The target is a bacterial tetratricopeptide repeat protein. Its binding site is mostly helical and mixes hydrophobic, polar and charged side chains.

Target sequence: MEAVSLALQLCIQGTEAEYQHRPDDARALYQQAWNSATDDYEACIAAHYVARFQDTPEETFRWNQEALNRADAVNDERVKAFYPSLYVNMGKSYEELGKVEEAKRFYALAAELGLEHQG

The starting design is a 64-residue minibinder: SSDEDDAFAREVLNDIPELANTAEGKRLAIEFMERFLEEVPDLSDEVREAFREMIEEYREELEQ

In silico complex, binder last:
Amino acid sequence: MEAVSLALQLCIQGTEAEYQHRPDDARALYQQAWNSATDDYEACIAAHYVARFQDTPEETFRWNQEALNRADAVNDERVKAFYPSLYVNMGKSYEELGKVEEAKRFYALAAELGLEHQG
Amino acid sequence: SSDEDDAFAREVLNDIPELANTAEGKRLAIEFMERFLEEVPDLSDEVREAFREMIEEYREELEQ
Repeated sequence: MEAVSLALQLCIQGTEAEYQHRPDDARALYQQAWNSATDDYEACIAAHYVARFQDTPEETFRWNQEALNRADAVNDERVKAFYPSLYVNMGKSYEELGKVEEAKRFYALAAELGLEHQG
Repeated sequence: SSDEDDAFAREVLNDIPELANTAEGKRLAIEFMERFLEEVPDLSDEVREAFREMIEEYREELEQ
């Protein structure tokens, strides 16, 4: 049994800091998760959390795109369940950038996958 | 407000499967979700039930 990685534990700690109303701590913990990632799998997860605390829609988009690209690089069963969330976040990022047609495409991709996994 | 708490909780729940690819990950996910429900009290019944269902699912998987 493999131990839970430091990167994933830091993502949990960052989420706890968020609901404890410590956003600066959450941002730092998510960045530490990214810095401690050892492979594309961990990098995907860390990038997904880092995207939550960016100052601009452009930075949010870049980190959501990084997460999706890292999931594609892993390309195995571990990341299949991530894709509905990854696509929704891409859609939200495009929406914040005013790119409505791209957002609609990603929301449709998420719906196709989420419909099968949720149903 | 409870609407903001529900929205945040739904995002957290959507991300939980990222933690749960191993038995130890499932244990951490359960512990985290239990703390979340304790510390964020203004969640709707719908969201609370979604968390409880996922906790039970992972407990059953760990017992297999």

All binding effects here are inferred from computed structures, and neither has been checked by experiment. Each round makes one edit to the reference, the best binder so far.

## Round 1: E18I

Binder E18, in helix 1, lies against target I45 and F82 and shares a backbone hydrogen bond with Y41. What does E18I do?

Result: A large predicted gain, and E18I joins the reference. Isoleucine keeps both packing partners without the hydrogen bond, and this hydrophobic patch probably prefers an uncharged side chain. Binder F8 also reaches target T15 and R52, and binder N14 reaches target L115.

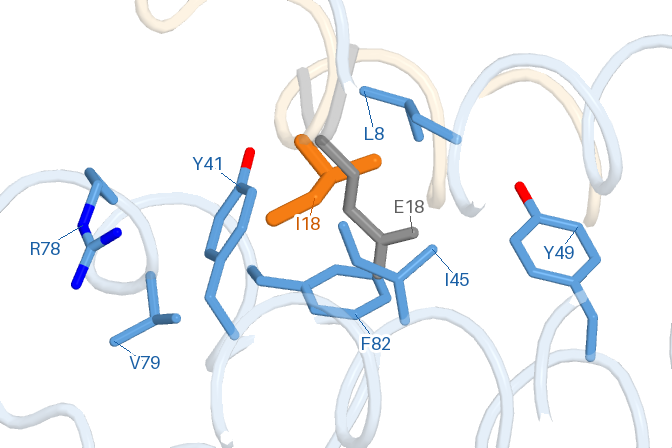
E18I near target Y41, I45 and F82, with the old side chain gray, the new one orange and target residues blue. Here and below, any dashes link polar atoms that lie close in one sampled model; the text counts only contacts that most of the models share.

## Round 2: I18L

Binder I18 now touches target I45 and F82. How does its isomer fare in I18L?

Result: A predicted loss. Leucine makes a backbone hydrogen bond with target Y41 and keeps F82 but leaves I45, suggesting that shape matters alongside hydrophobicity.

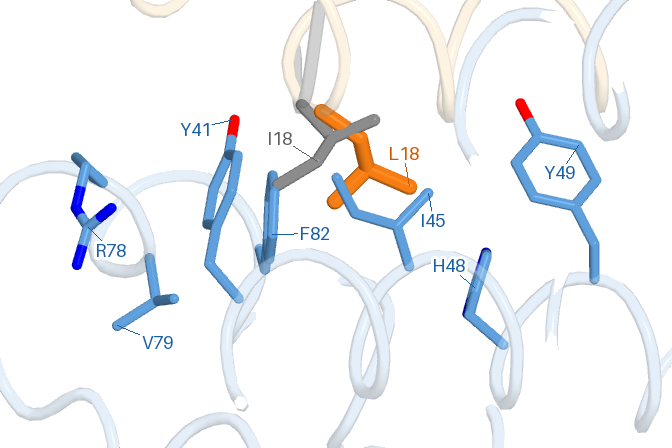
I18L near target Y41, I45 and F82.

## Round 3: V40Y

Binder V40, in a loop, rests against target Y19. What follows from V40Y?

Result: The predicted loss is large. Tyrosine keeps the contact and hydrogen-bonds to target Y19's backbone, but binder F8 and D15 lose contacts. The bulkier ring may displace helix 1.

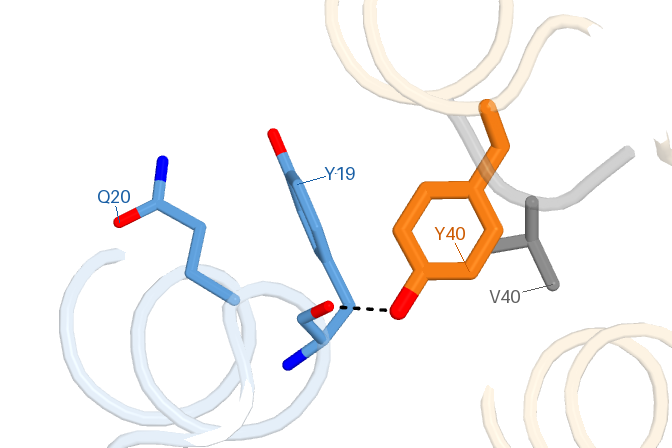
V40Y beside target Y19 and Q20.

## Round 4: E11Y

In helix 1, binder E11 forms salt bridges with target R52 and K92. What happens with E11Y?

Result: The edit brings a predicted loss. Tyrosine touches and hydrogen-bonds to target R52, which probably cannot replace two charge pairs.

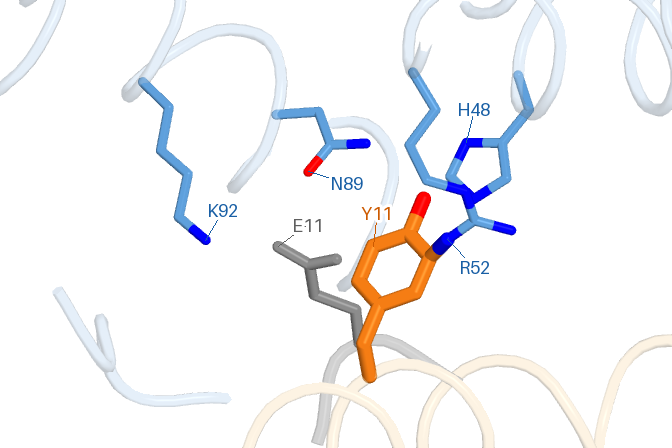
E11Y near target R52 and K92.

## Round 5: V12N

Binder V12, in helix 1, only grazes target T15. Does V12N matter?

Result: Yes, it causes a large predicted loss. Asparagine brushes target T15 and R52 while nearby contacts rearrange, and binder E11 loses its bridge to target K92. A polar residue may disturb the binder's own packing.

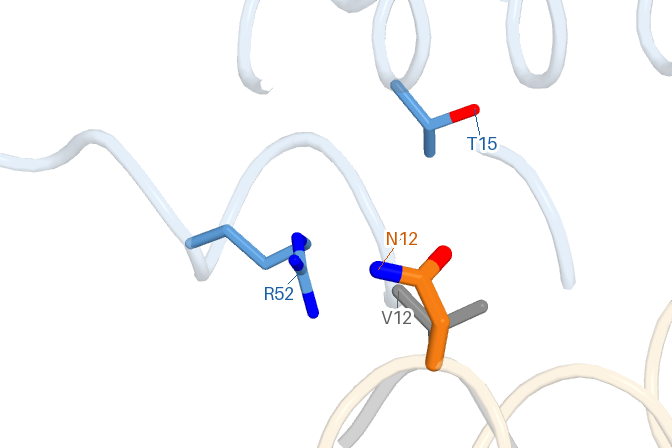
V12N beside target T15 and R52.

## Round 6: E39M

From helix 2, binder E39 contacts target Y19 and hydrogen-bonds to Q20. How does E39M compare?

Result: A large predicted loss. Methionine touches both and adds a backbone hydrogen bond with target Y19, but the bond to Q20 disappears, suggesting that a polar tip matters here.

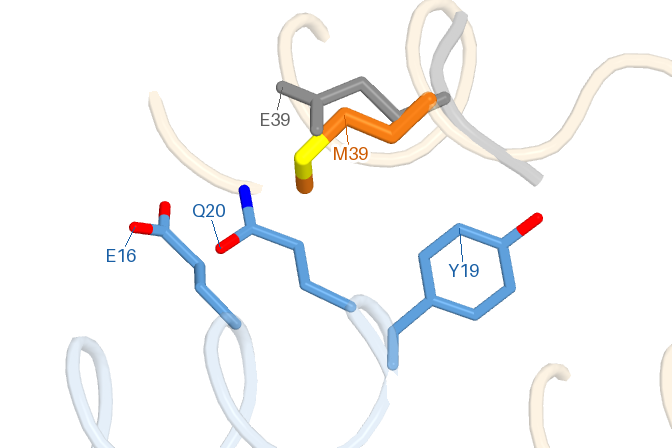
E39M near target Y19 and Q20.

## Round 7: P17K

Binder P17, in helix 1, makes faint contact with target A81. What comes of P17K?

Result: A large loss is predicted. Lysine finds no lasting partner, and binder D15 loses hydrogen bonds to target Y49 and S85. Proline may set a backbone shape that positions its neighbors.

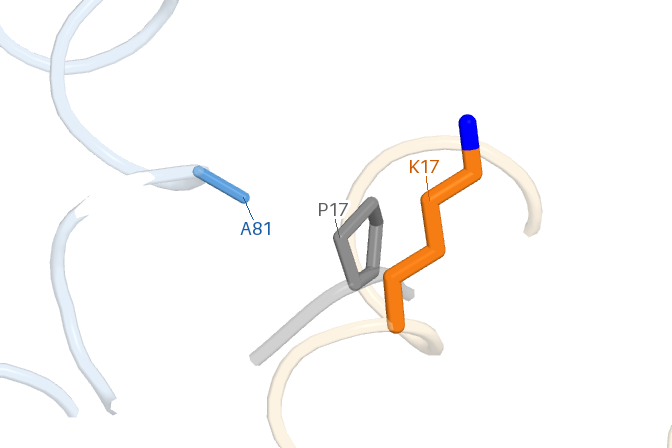
P17K beside target A81.

## Round 8: F36I

In helix 2, binder F36 leans on target Y19. What is the effect of F36I?

Result: The model predicts a large loss. Isoleucine still meets target Y19, but binder F32 no longer does. The ring at position 36 may organize this aromatic cluster.

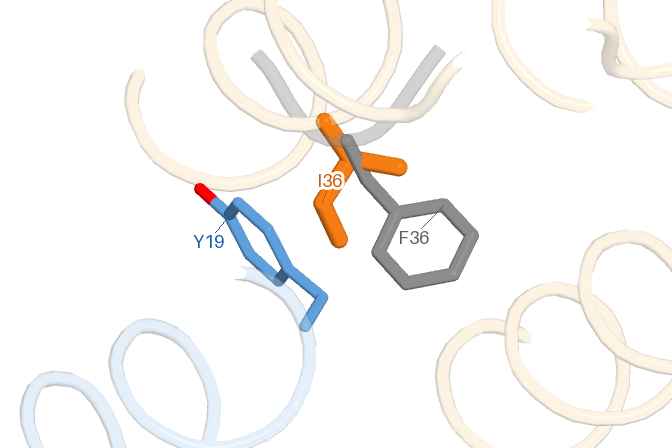
F36I beside target Y19.

## Round 9: F8R

Binder F8, in helix 1, contacts target T15, E18, Y19 and R52. How does F8R fare?

Result: A large predicted loss follows. Arginine retains only target Y19, adding a backbone hydrogen bond. A flexible, charged chain probably covers this surface less well than a ring.

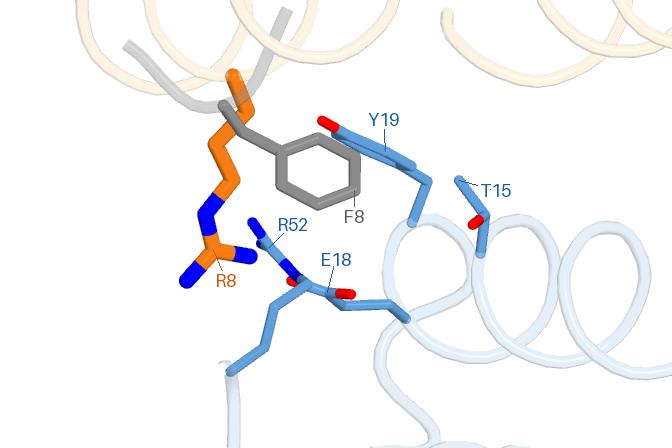
F8R among target T15, E18, Y19 and R52.

## Round 10: L19F

Binder L19, in helix 1, sits against target L8 and I12. What does L19F change?

Result: It yields a predicted gain and joins E18I in the reference. Phenylalanine keeps both contacts and adds target C11, I45 and Y49, apparently filling a hydrophobic pocket more completely.

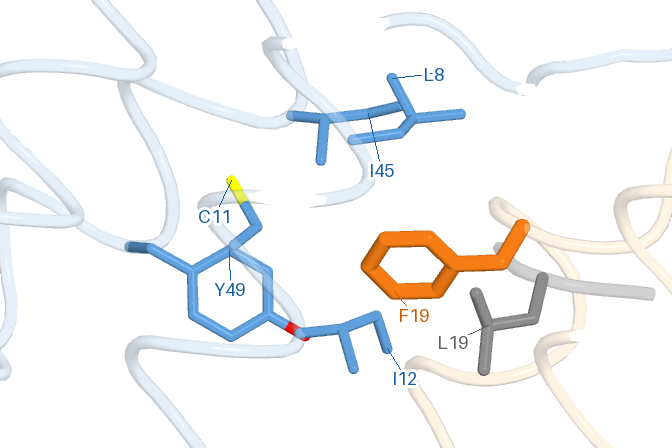
L19F among target L8, C11, I12, I45 and Y49.

## Round 11: N21L

The binder's loop residue N21 lies along target R78 and hydrogen-bonds to its backbone and to target Y41. What happens with N21L?

Result: A predicted loss. Leucine touches both residues, but its side chain cannot make hydrogen bonds, which likely explains the cost.

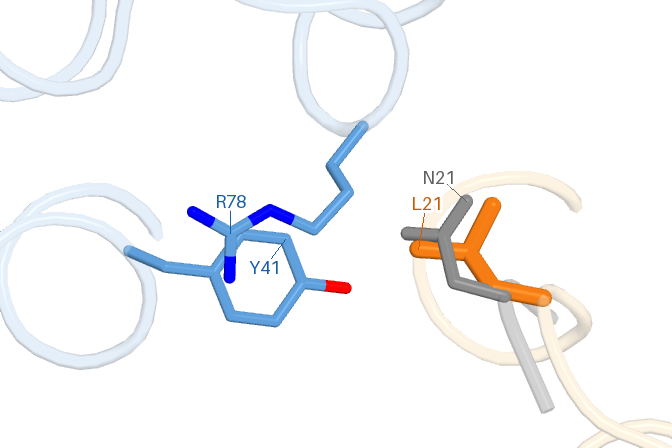
N21L beside target Y41 and R78.

## Round 12: I18M

Binder I18 now contacts target Y41, I45, V79 and F82, with a backbone hydrogen bond to Y41. How does I18M compare?

Result: A gain is predicted, so the reference carries M18 and F19. Methionine gives up target Y41 and V79, keeps I45 and F82, and adds H48. Its longer, unbranched chain may fit this patch better.

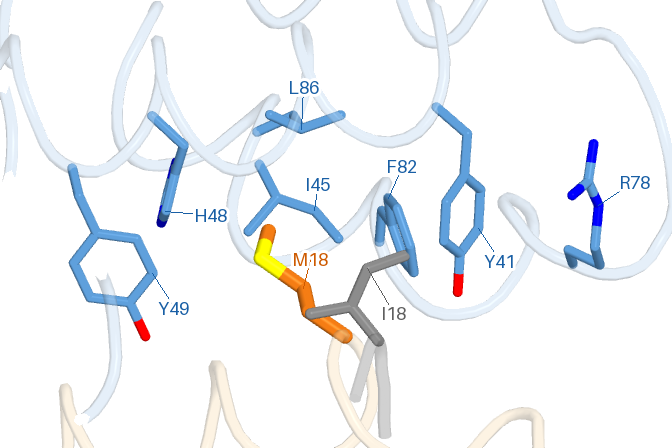
I18M near target Y41, I45, H48 and F82.

## Round 13: F8H

In this reference, binder F8 touches target E18 and Y19. What does F8H do?

Result: Predicted binding is essentially unchanged, and the reference keeps F8. Histidine holds the same contacts, suggesting that another flat ring can serve where arginine cannot.

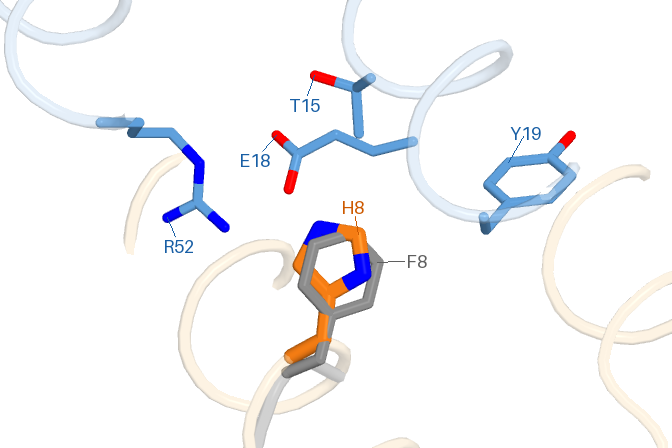
F8H beside target E18 and Y19.

## Round 14: E11M

Binder E11 still pairs with target R52 and K92. What follows from E11M?

Result: A large predicted loss. The binder adopts a different pose, with methionine against target H48 and F82. The missing salt bridges may have helped set its orientation.

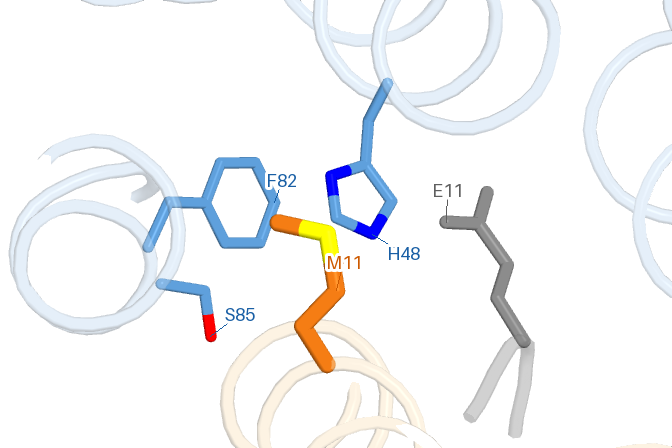
E11M near target H48, F82 and S85, with the old binder laid onto the new pose.

## Round 15: E11W

What if E11W puts tryptophan where binder E11 bridges target R52 and K92?

Result: The predicted loss is large. Tryptophan lies against target Y49 and R52 without either salt bridge. All three neutral replacements fall short, pointing to a need for negative charge.

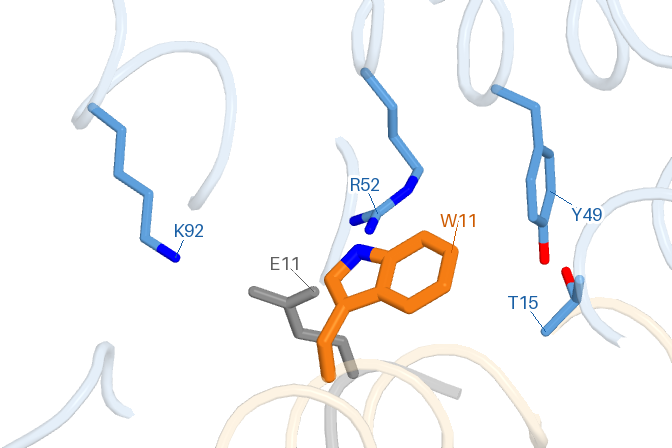
E11W near target Y49, R52 and K92.

## Round 16: D15L

Binder D15, in helix 1, touches target H48 and hydrogen-bonds to it and to S85. How does D15L fare?

Result: It produces a large predicted loss. Leucine meets target Y49 instead, both hydrogen bonds vanish, and binder E11, N14 and M18 lose contacts. Aspartate probably anchors this polar part of the interface.

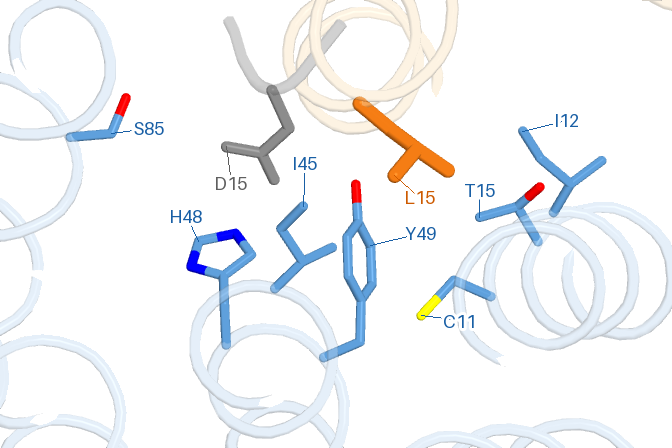
D15L among target H48, Y49 and S85.

## Round 17: V40I

Binder V40 contacts target Y19 from its loop. What does one more carbon do in V40I?

Result: There is no clear predicted change, so V40 stays. Isoleucine preserves the contact, and its similar branched shape probably fits where tyrosine is too bulky.

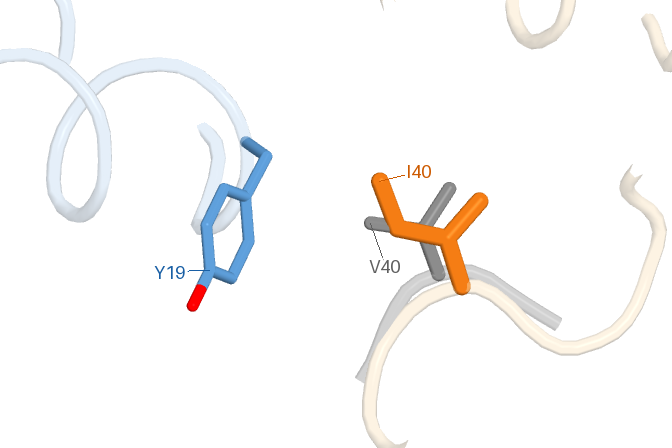
V40I beside target Y19.

## Round 18: F36M

Binder F36 shares target Y19 with binder F32. What comes of F36M?

Result: A predicted loss. Methionine still touches target Y19, but binder F32 loses that contact and binder E39 loses its bond to target Q20. As with isoleucine, hydrophobicity alone seems insufficient.

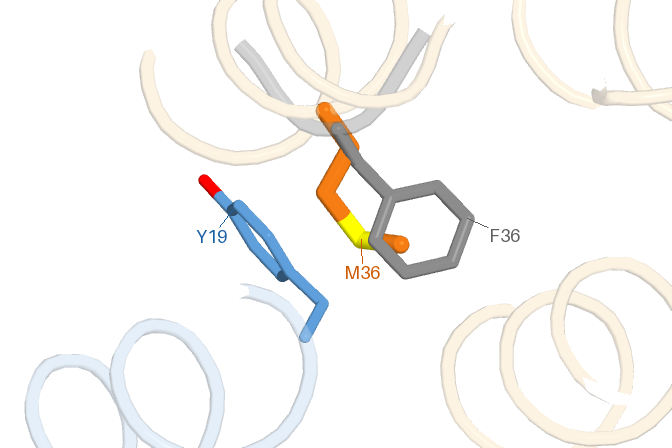
F36M beside target Y19.

## Round 19: V40P

With binder V40 resting on target Y19, what is the effect of V40P?

Result: A loss is predicted. The new proline has no stable target contact, and binder P41 meets target Y19 instead. Its constrained backbone may reshape the loop.

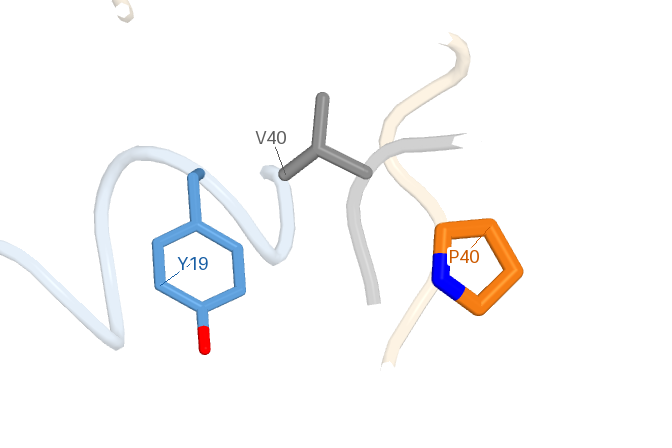
V40P beside target Y19.

## The final design

The best design comes from round 12. It carries E18M and L19F, together a large predicted gain over the start, and its interface is modeled with confidence.

Final sequence: SSDEDDAFAREVLNDIPMFANTAEGKRLAIEFMERFLEEVPDLSDEVREAFREMIEEYREELEQ

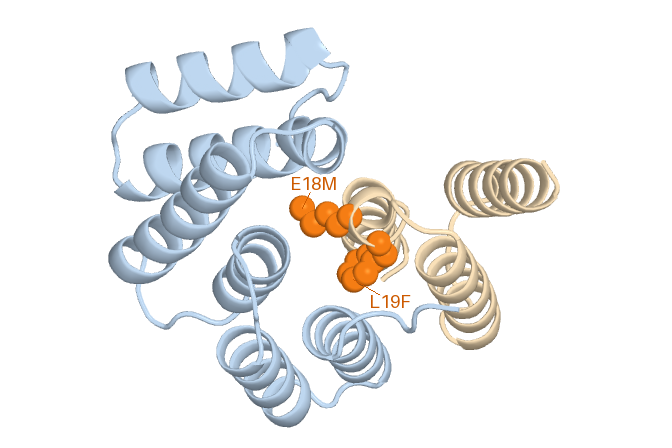
The final complex, with the target pale blue, the binder pale orange and the side chains changed by E18M and L19F as orange spheres.

## What this target wants

The predictions favor well-fitted hydrophobic side chains at binder positions 18 and 19: methionine against target I45, H48 and F82, and phenylalanine against target L8, C11, I12, I45 and Y49. Around target Y19, they favor phenylalanine or histidine at binder position 8, phenylalanine at 36, and valine or isoleucine at 40.

The favored polar pairings are binder E11 with target R52 and K92, binder D15 with target H48 and S85, binder N21 with target Y41 and R78, and binder E39 with target Q20. Binder L28, F32 and R35 also line the interface, though no edit tests them.

The predictions argue against trading those polar pairings for hydrophobic contact, removing the rings at binder positions 8 and 36, or placing tyrosine or proline at 40. They also favor keeping binder V12 and P17, which hardly touch the target but may position the residues that do.